# Sequence edits in an antibody Fv modelled against a BrnT family toxin

Target, a BrnT family toxin: MKIIWDEPKRLANLHKHGFDFANVVDFRWETAIIDASHSRRMKAIGYYADGTAVVIFATLGTEAMSIISFRPASSKERKALHGH

Starting Fv, with heavy (HC) and light (LC) chains each numbered sequentially: VH: QVQLVESGGGVVRPGRSLRLSCAASGFTLGEHNMNWVRQAPGKGLEWVAYIASIGNSKYYRDSVKGRFTISRDDSKNTLYLQMNSLRTEDTAVYYCAREQDILFPNGNVFHIFLVWGLGTTVTVSS VL: DIVMTQSPLSLSVTPGEPASISCRSSQSLVDDEGDIYLDWYLQKPGHSPQLLIYLASKRASGVPDRFSGSGSGTEYTLKISRVEAEDVGVYYCMQSLDITVTFGQGTKLEIK

Backbone model:
């Protein structure tokens, strides 16, 4: 599955959250909790670097996923992951 | 040719169960978000349930939670709706609908109900 | 749930004349990026629903230019510039901002 994004959105996300969409390959997808979110987007809560992160994305069939947001997890989101 | 065909509808008494099937042809069903939408006689459209293409997340309208289960069998390319504890208000034509992904230049992806089945009729009466 | 309210619920139009259908939502359908989660569907007599308009204003593939959508926030309009006999059916607005998708009650369009 190919990972794609909007370059202006990558730069904005990096400025706002300090997380680069280009590093989403290092997000621990295999152990992440993945659920639907508003706007029919998907939300992955998982481990990244020495902490926890959230990836907001949308699927394009099986061909690609478009990264919309990449940020640190909230305390509620961390609890959901650790109770998993 | 892309097509969805529902089956398994019928006439049943309240409290009974039915399993609806939605057979897909011309595409791989498991690659798409799938929905059930119903229409009571002389009434409008009402969304019932949704299953995501990834993560197997399932969502239901409140009035069917705990009674209905959406599922799919990829080996049969078929979507299902298991309907338990049926009520007279569940009487409707049931459609399955496939979402289509639309990628916009800003990286957002929008999901529309592009492909609909033909419908199968469920009647719940005493 | 987001409540969708259509008006009118029924309308009779002389062929060649315009038609206008309103849809109101109980909360804004605009997300924080300005995208609008409002779609329009047509169900012709004896048929399954078909998509007309998505994102409030974008026509689906194969939909004639005489169909247009507009609106933002909680107020939306579908317009048909010149009604044709093939436009008969029931028109539904739909929101997909919430995971729980909801439809308006429908507007039945008939030819005089």

All structures and binding effects described here were computed, not measured.

## The third CDRs and their neighbours

Step 1. In simulations, the HC D101V/H111N variant was predicted to bind less favorably than the parent sequence, here the starting Fv. HC Val101 still lay against target Leu60 but could not supply the aspartate's hydrogen bond to the Gly61 backbone. HC Asn111 stayed against target Arg40, while LC Glu33 lost its salt bridge to target Arg41. Either edit could have been responsible.

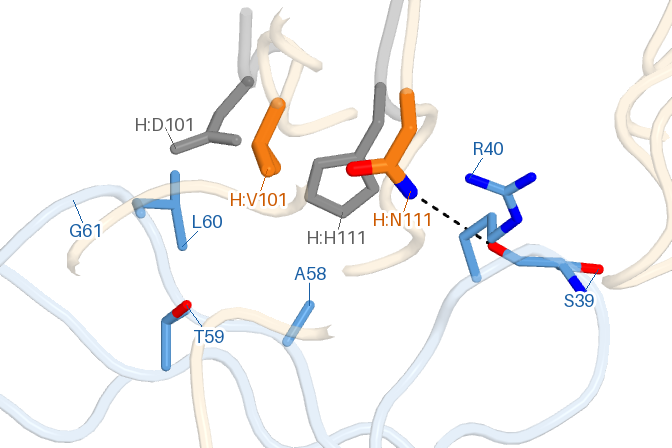
HC D101V/H111N near target Arg40, Leu60 and Gly61, with old side chains gray, new ones orange and target residues blue. Each close-up shows one of several predicted models, with close polar atoms joined by dashes; the text counts only contacts that most of the models share.

Step 2. HC I54V with LC V101L left predicted binding basically unchanged, and neither was kept. HC Val54 met target Ile34 and Phe57 as well as the isoleucine's partner, Thr59. The longer LC Leu101 closed in on target Arg40, without evident benefit.

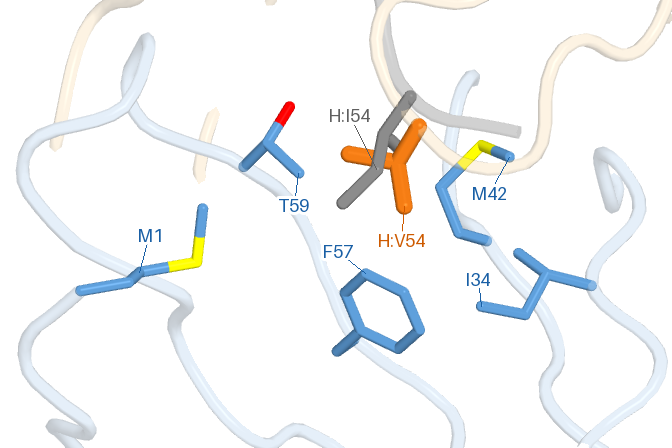
HC I54V beside target Ile34, Phe57 and Thr59.

Step 3. Modelling HC N106Y/N108L suggested poorer binding. Both asparagines had hydrogen-bonded to target Lys9, HC Asn106 through its backbone. The tyrosine rested on target Asp6 instead, the leucine made little contact, and LC Glu33 lost its salt bridge to target Lys9. Stripping polar partners from this helical lysine was a plausible cause.

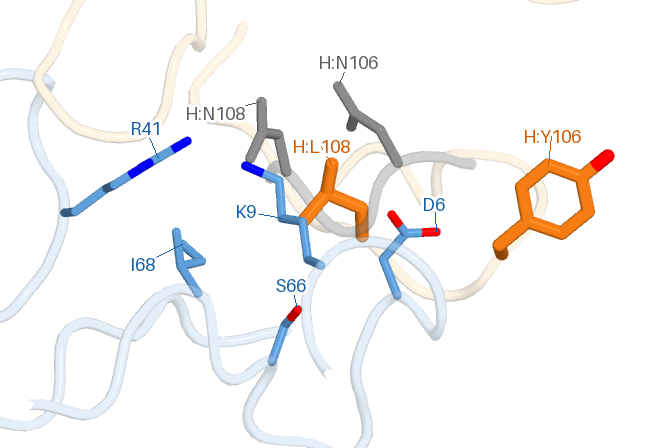
HC N106Y/N108L near target Asp6, Lys9 and Ser66.

Step 4. HC E99G/V109Y with LC Y37F was evaluated, and the prediction was unfavorable. Previously, HC Glu99 had paired with target Arg40, HC Val109 had contacted target Ala58 and Leu60, and LC Tyr37 had met target Ser39. The variant could not be placed reliably, so lost charge pairing and crowding by the new tyrosine remained conjectures.

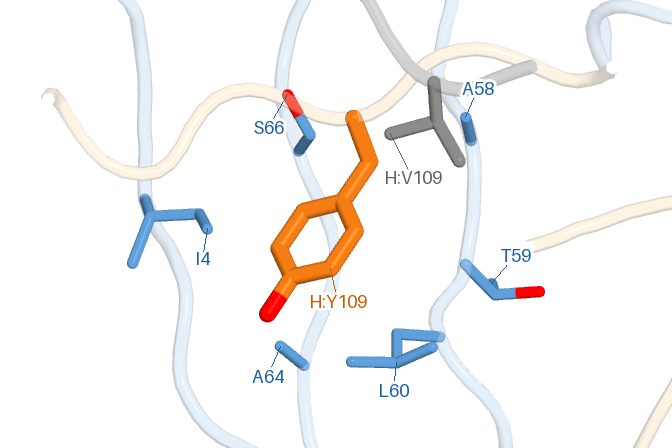
HC V109Y with target Ile4, Ala58 and Leu60.

Step 5. The HC H111Y variant was predicted to bind more favorably and became the parent sequence. Tyrosine preserved the histidine's packing against target Arg40 and added hydrogen bonds to the backbone and side chain of target Thr59. Its longer, hydroxyl-tipped ring apparently bridged the arginine's loop and a nearby strand.

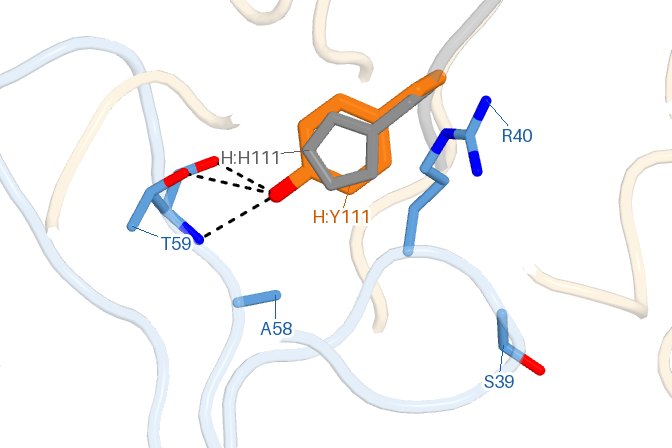
HC H111Y beside target Arg40 and Thr59.

Step 6. HC D101P with LC E33D pushed predicted binding upward, and both were carried forward. HC Asp101, by now only packing against target Leu60, gave way to a proline that did the same. LC Asp33 kept the salt bridge to target Lys9 but lost that to Arg41. Proline may have stiffened the loop or better suited its nonpolar neighbour, but the contacts did not explain the gain.

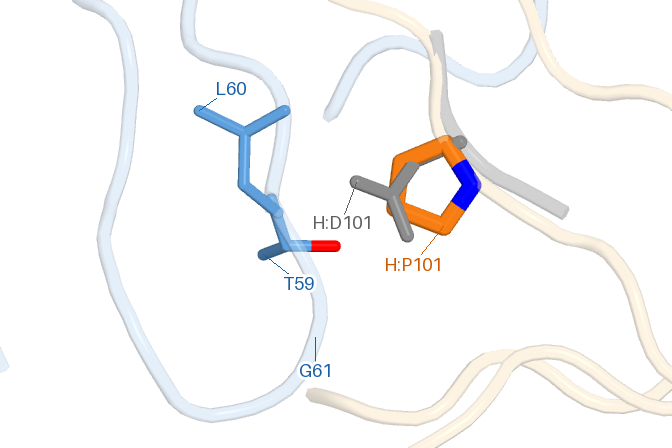
HC D101P near target Thr59, Leu60 and Gly61.

Step 7. Calculations on HC S53R with LC S96Q suggested poorer binding. The serines had only grazed the target. HC Arg53 reached the backbone of target Gly61 with a hydrogen bond, while LC Gln96 remained loosely near target Ser39 and Arg40. These contacts offered no clear reason for the decline.

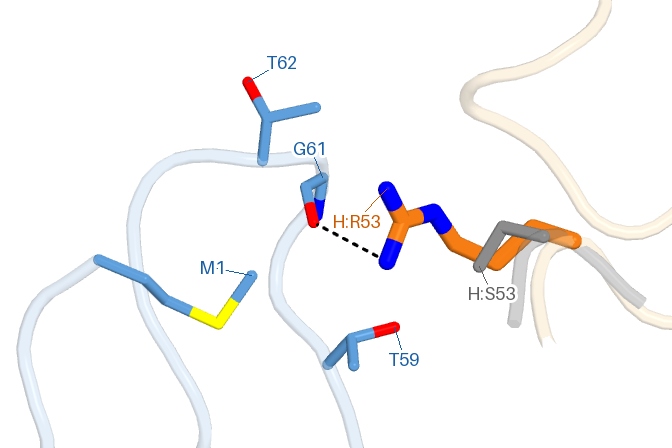
HC S53R near target Thr59, Gly61 and Thr62.

Step 8. For HC L103Y/Y111W with LC S96F, the predicted effect was strongly unfavorable. The edits replaced the leucine lying against target Ile4 and Leu60, removed the hydroxyl suited to target Thr59, and enlarged a serine near target Ser39. Three bulkier rings may have overfilled the interface, although no dependable structure emerged to confirm this.

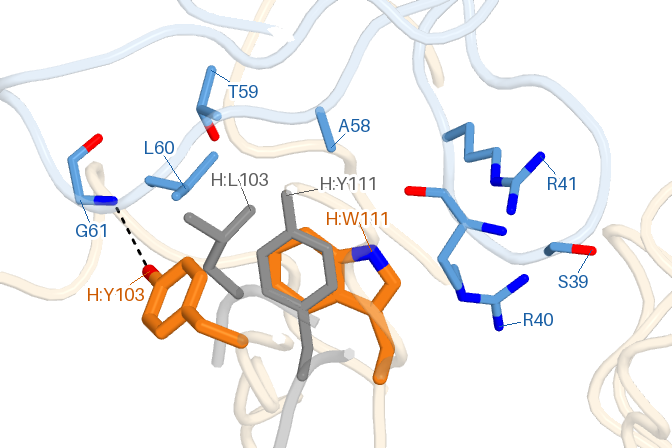
HC L103Y/Y111W with target Arg40, Thr59 and Leu60.

## CDR-H2, CDR-H3 and the light-chain contacts

Step 9. In simulations, HC Y59F/L103T/G107M was predicted to bind far less favorably than the parent sequence. HC Phe59 met target Ala36 but lacked the hydroxyl that had bonded to Asp35. HC Thr103 surrendered most of the leucine's hydrophobic contact with target Ile4 and Leu60. HC Met107 added packing on target Ile4 and Trp5, but bonds elsewhere to target Lys9 and Arg41 disappeared. The combined losses probably outweighed the additions.

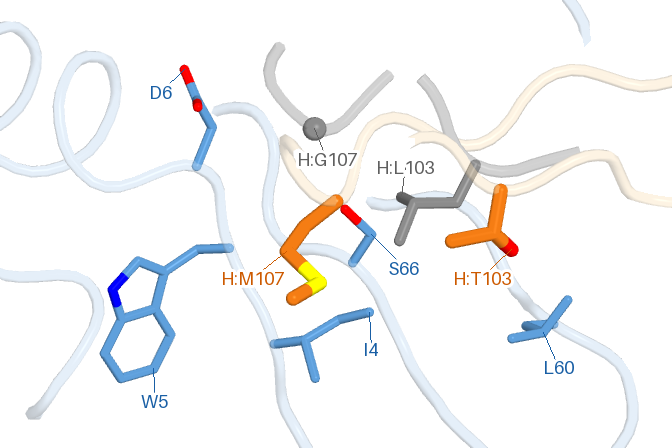
HC L103T/G107M near target Ile4, Trp5 and Leu60.

Step 10. HC S53V/S57V with LC I99L raised predicted binding, giving a new parent sequence. HC Val57 exchanged the serine's hydrogen bonds for packing across target Ile34, Asp35, Ala36 and Met42, and HC Val53 gained contact with target Thr62. LC Leu99 lay against target Ala36 and Ser37, losing a backbone bond to Arg40. Broader nonpolar coverage of the strands may have helped, though no edit was isolated.

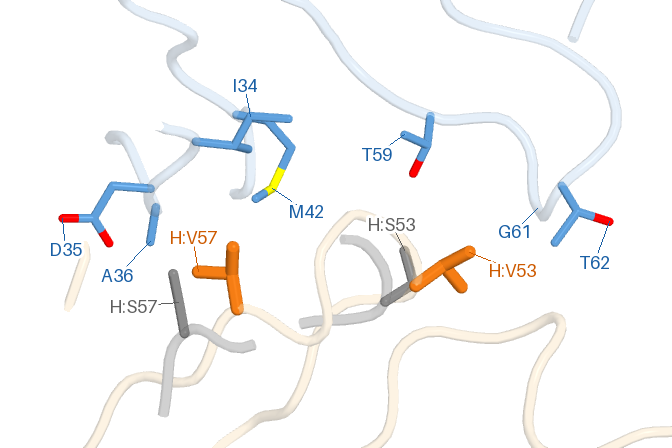
HC S53V/S57V beside target Ile34, Asp35, Ala36, Met42 and Thr62.

Step 11. Modelling HC I54V/G107Y suggested essentially unchanged binding, and the parent sequence stood. The shorter HC Val54 lost target Met1. HC Tyr107 spread over target Ile4, Trp5 and Asp6 while keeping the backbone bond to Ser66, but HC Asn108 released target Arg41. Gains and losses may have cancelled.

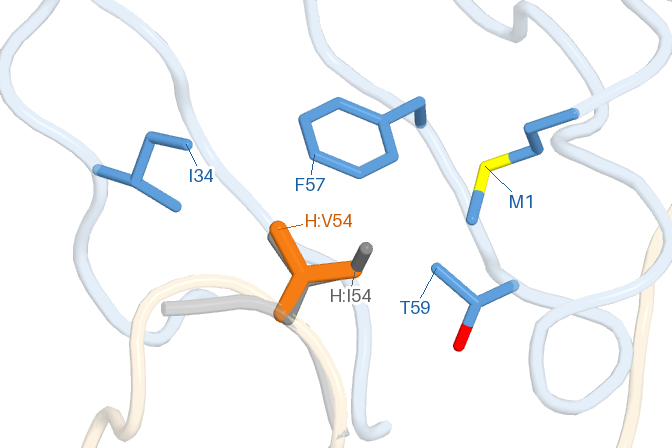
HC I54V with target Met1, Ile34, Phe57 and Thr59.

Step 12. LC V101L was evaluated alone, and the prediction was neutral. Leucine again packed against target Arg40, which valine had scarcely reached. That arginine was perhaps already adequately enclosed, and the edit was dropped.

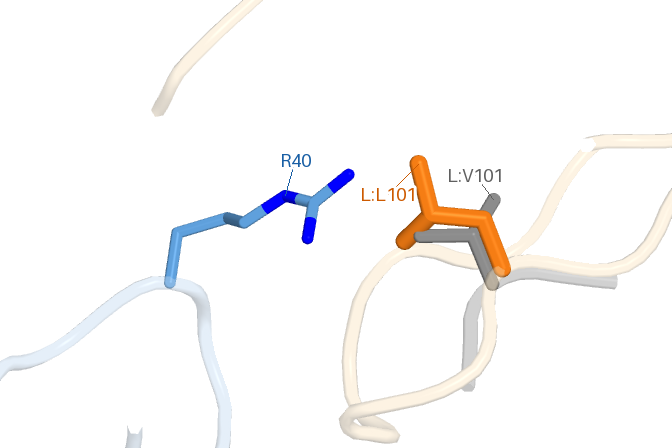
LC V101L beside target Arg40.

Step 13. The LC D33F/Y37H variant was computed to bind about as favorably as the parent sequence and was not adopted. LC Phe33 traded a salt bridge to target Lys9 for packing on Lys9, Arg41 and Ile68, and HC Asn106 and Asn108 also released that lysine. LC His37 lost the tyrosine's hydrogen bond to target Arg41, which paired with LC Asp32 instead, possibly compensating.

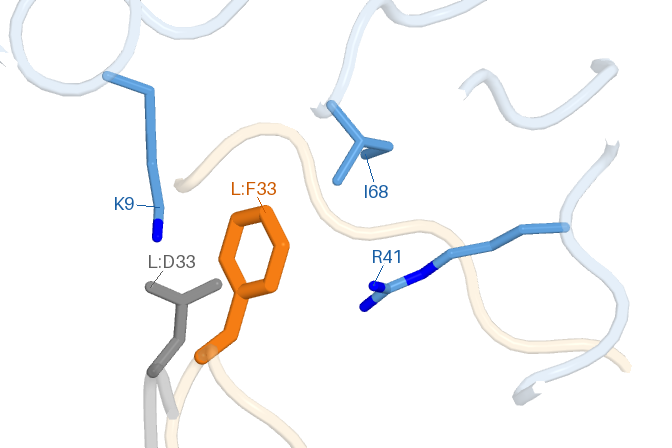
LC D33F near target Lys9, Arg41 and Ile68.

## The CDR-H1 edge and the surroundings of target Arg40

Step 14. HC E31S/F104L moved predicted binding upward, and both edits entered the parent sequence. HC Ser31 only skimmed target Gly61 and Thr62, whereas glutamate had packed on Thr62. Neither residue at HC position 104 held a lasting target contact, so the interface left the improvement unexplained.

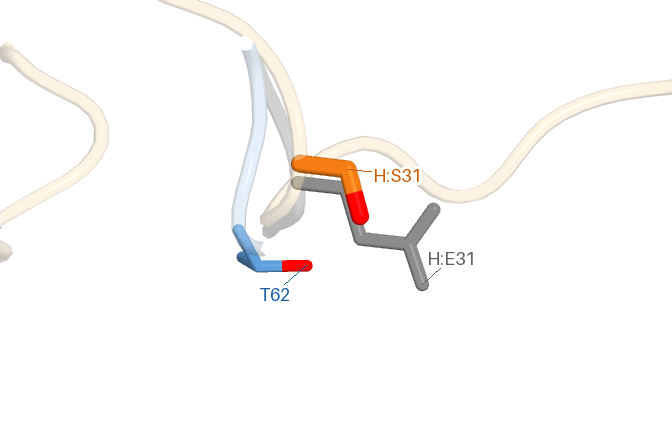
HC E31S beside target Thr62.

Step 15. Calculations on HC E99R/P101G suggested much poorer binding. HC Arg99 abolished the salt bridge to target Arg40, which also lost its contacts with HC Asn35 and Tyr50. HC Gly101 largely withdrew from target Leu60. Charge repulsion was a likely contributor, perhaps compounded by a more flexible loop.

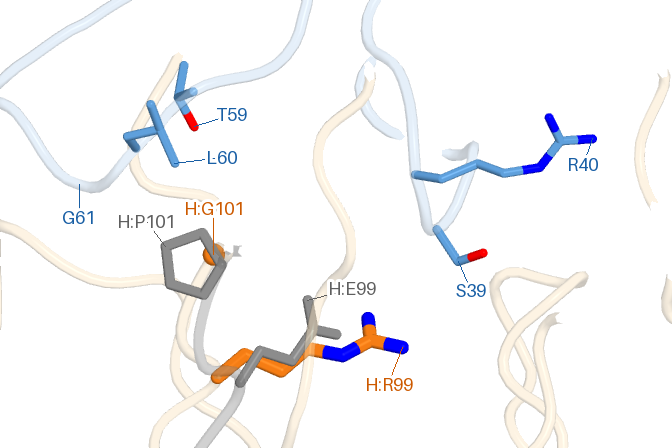
HC E99R/P101G near target Ser39, Arg40 and Leu60.

Step 16. For HC A52W/G107Q, the predicted effect was unfavorable. HC Trp52 extended beyond the alanine's partner, target Met42, to Ala36, Arg40 and Arg41, and HC Gln107 added contact with target Trp5 and Asp6. However, target Arg40 lost its hydrogen bond with HC Asn35 and its packing with HC Glu99, suggesting that the indole disturbed the arginine's pocket.

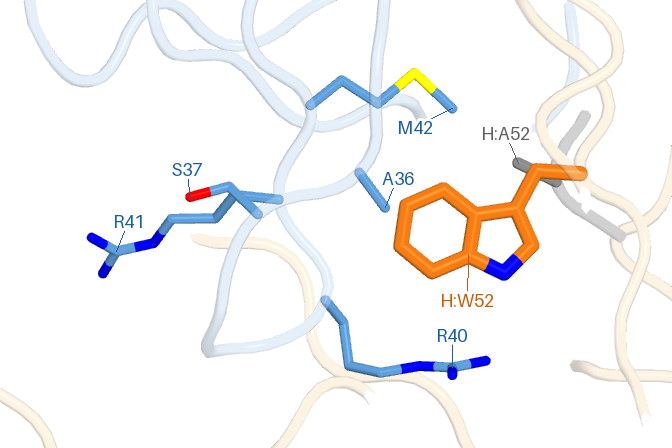
HC A52W beside target Ala36, Arg40, Arg41 and Met42.

Step 17. In simulations, HC S31D with LC S96V was predicted to bind about as well as the parent sequence, which was retained. Where the serines had made marginal contact, HC Asp31 hydrogen-bonded to target Thr62 and LC Val96 packed against target Arg40. Together these additions brought no apparent advantage.

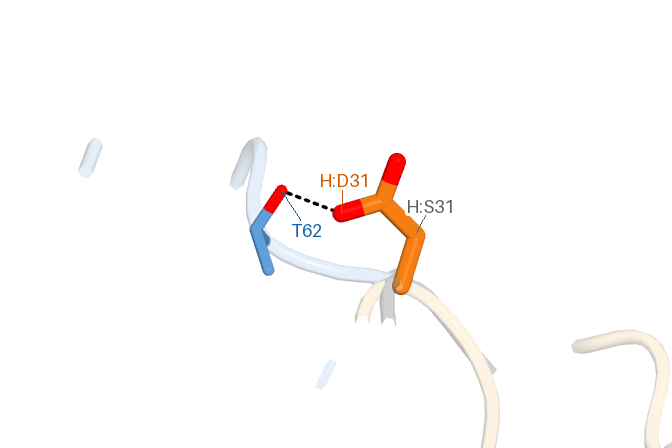
HC S31D beside target Thr62.

Step 18. HC V57I basically left predicted binding where it was and was not kept. Isoleucine preserved contact with target Ile34, Asp35 and Ala36 but lost Met42, so valine seemed large enough for this surface.

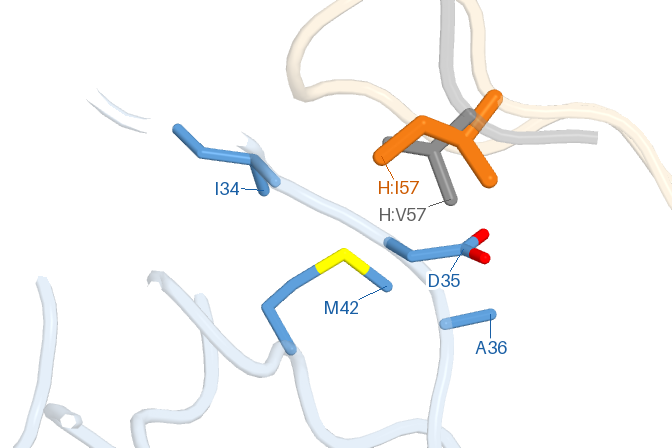
HC V57I near target Ile34, Asp35, Ala36 and Met42.

## The interface as a whole

The best design arose at step 14 and was predicted to bind far better than the start, with a confidently modelled interface. It carried HC E31S/S53V/S57V/D101P/F104L/H111Y and LC E33D/I99L.

Final sequence: VH: QVQLVESGGGVVRPGRSLRLSCAASGFTLGSHNMNWVRQAPGKGLEWVAYIAVIGNVKYYRDSVKGRFTISRDDSKNTLYLQMNSLRTEDTAVYYCAREQPILLPNGNVFYIFLVWGLGTTVTVSS VL: DIVMTQSPLSLSVTPGEPASISCRSSQSLVDDDGDIYLDWYLQKPGHSPQLLIYLASKRASGVPDRFSGSGSGTEYTLKISRVEAEDVGVYYCMQSLDLTVTFGQGTKLEIK

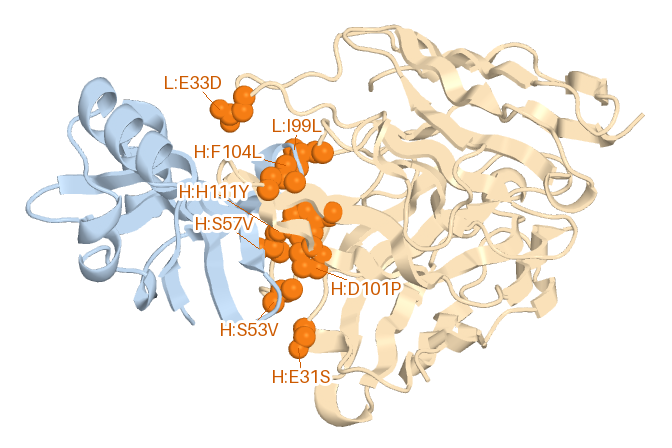
The final complex, with the target pale blue, the binder pale orange and side chains differing from the start as orange spheres.

The predictions favored enclosing target Arg40 with an acid at HC 99, an amide at HC 35 and tyrosines at HC 50 and 111. HC Tyr111, which also bonded to target Thr59, provided the only gain traced to a single edit. They also favored compact nonpolar residues at HC 52, 53, 54 and 57 along the target strands and adjoining loop, and at HC 101, 103 and 109 around target Leu60. HC Asn106 and Asn108 and LC Asp31, Asp33 and Tyr37 supplied polar partners for target Lys9 and Arg41, although LC D33F/Y37H was tolerated.

The disfavored variants, all carrying several edits, included those that removed or reversed the HC 99 charge, replaced HC Leu103 or both asparagines facing target Lys9, or introduced larger aromatics at HC 52 or 109 or tryptophan at HC 111. Extra contact alone often left predicted binding no better.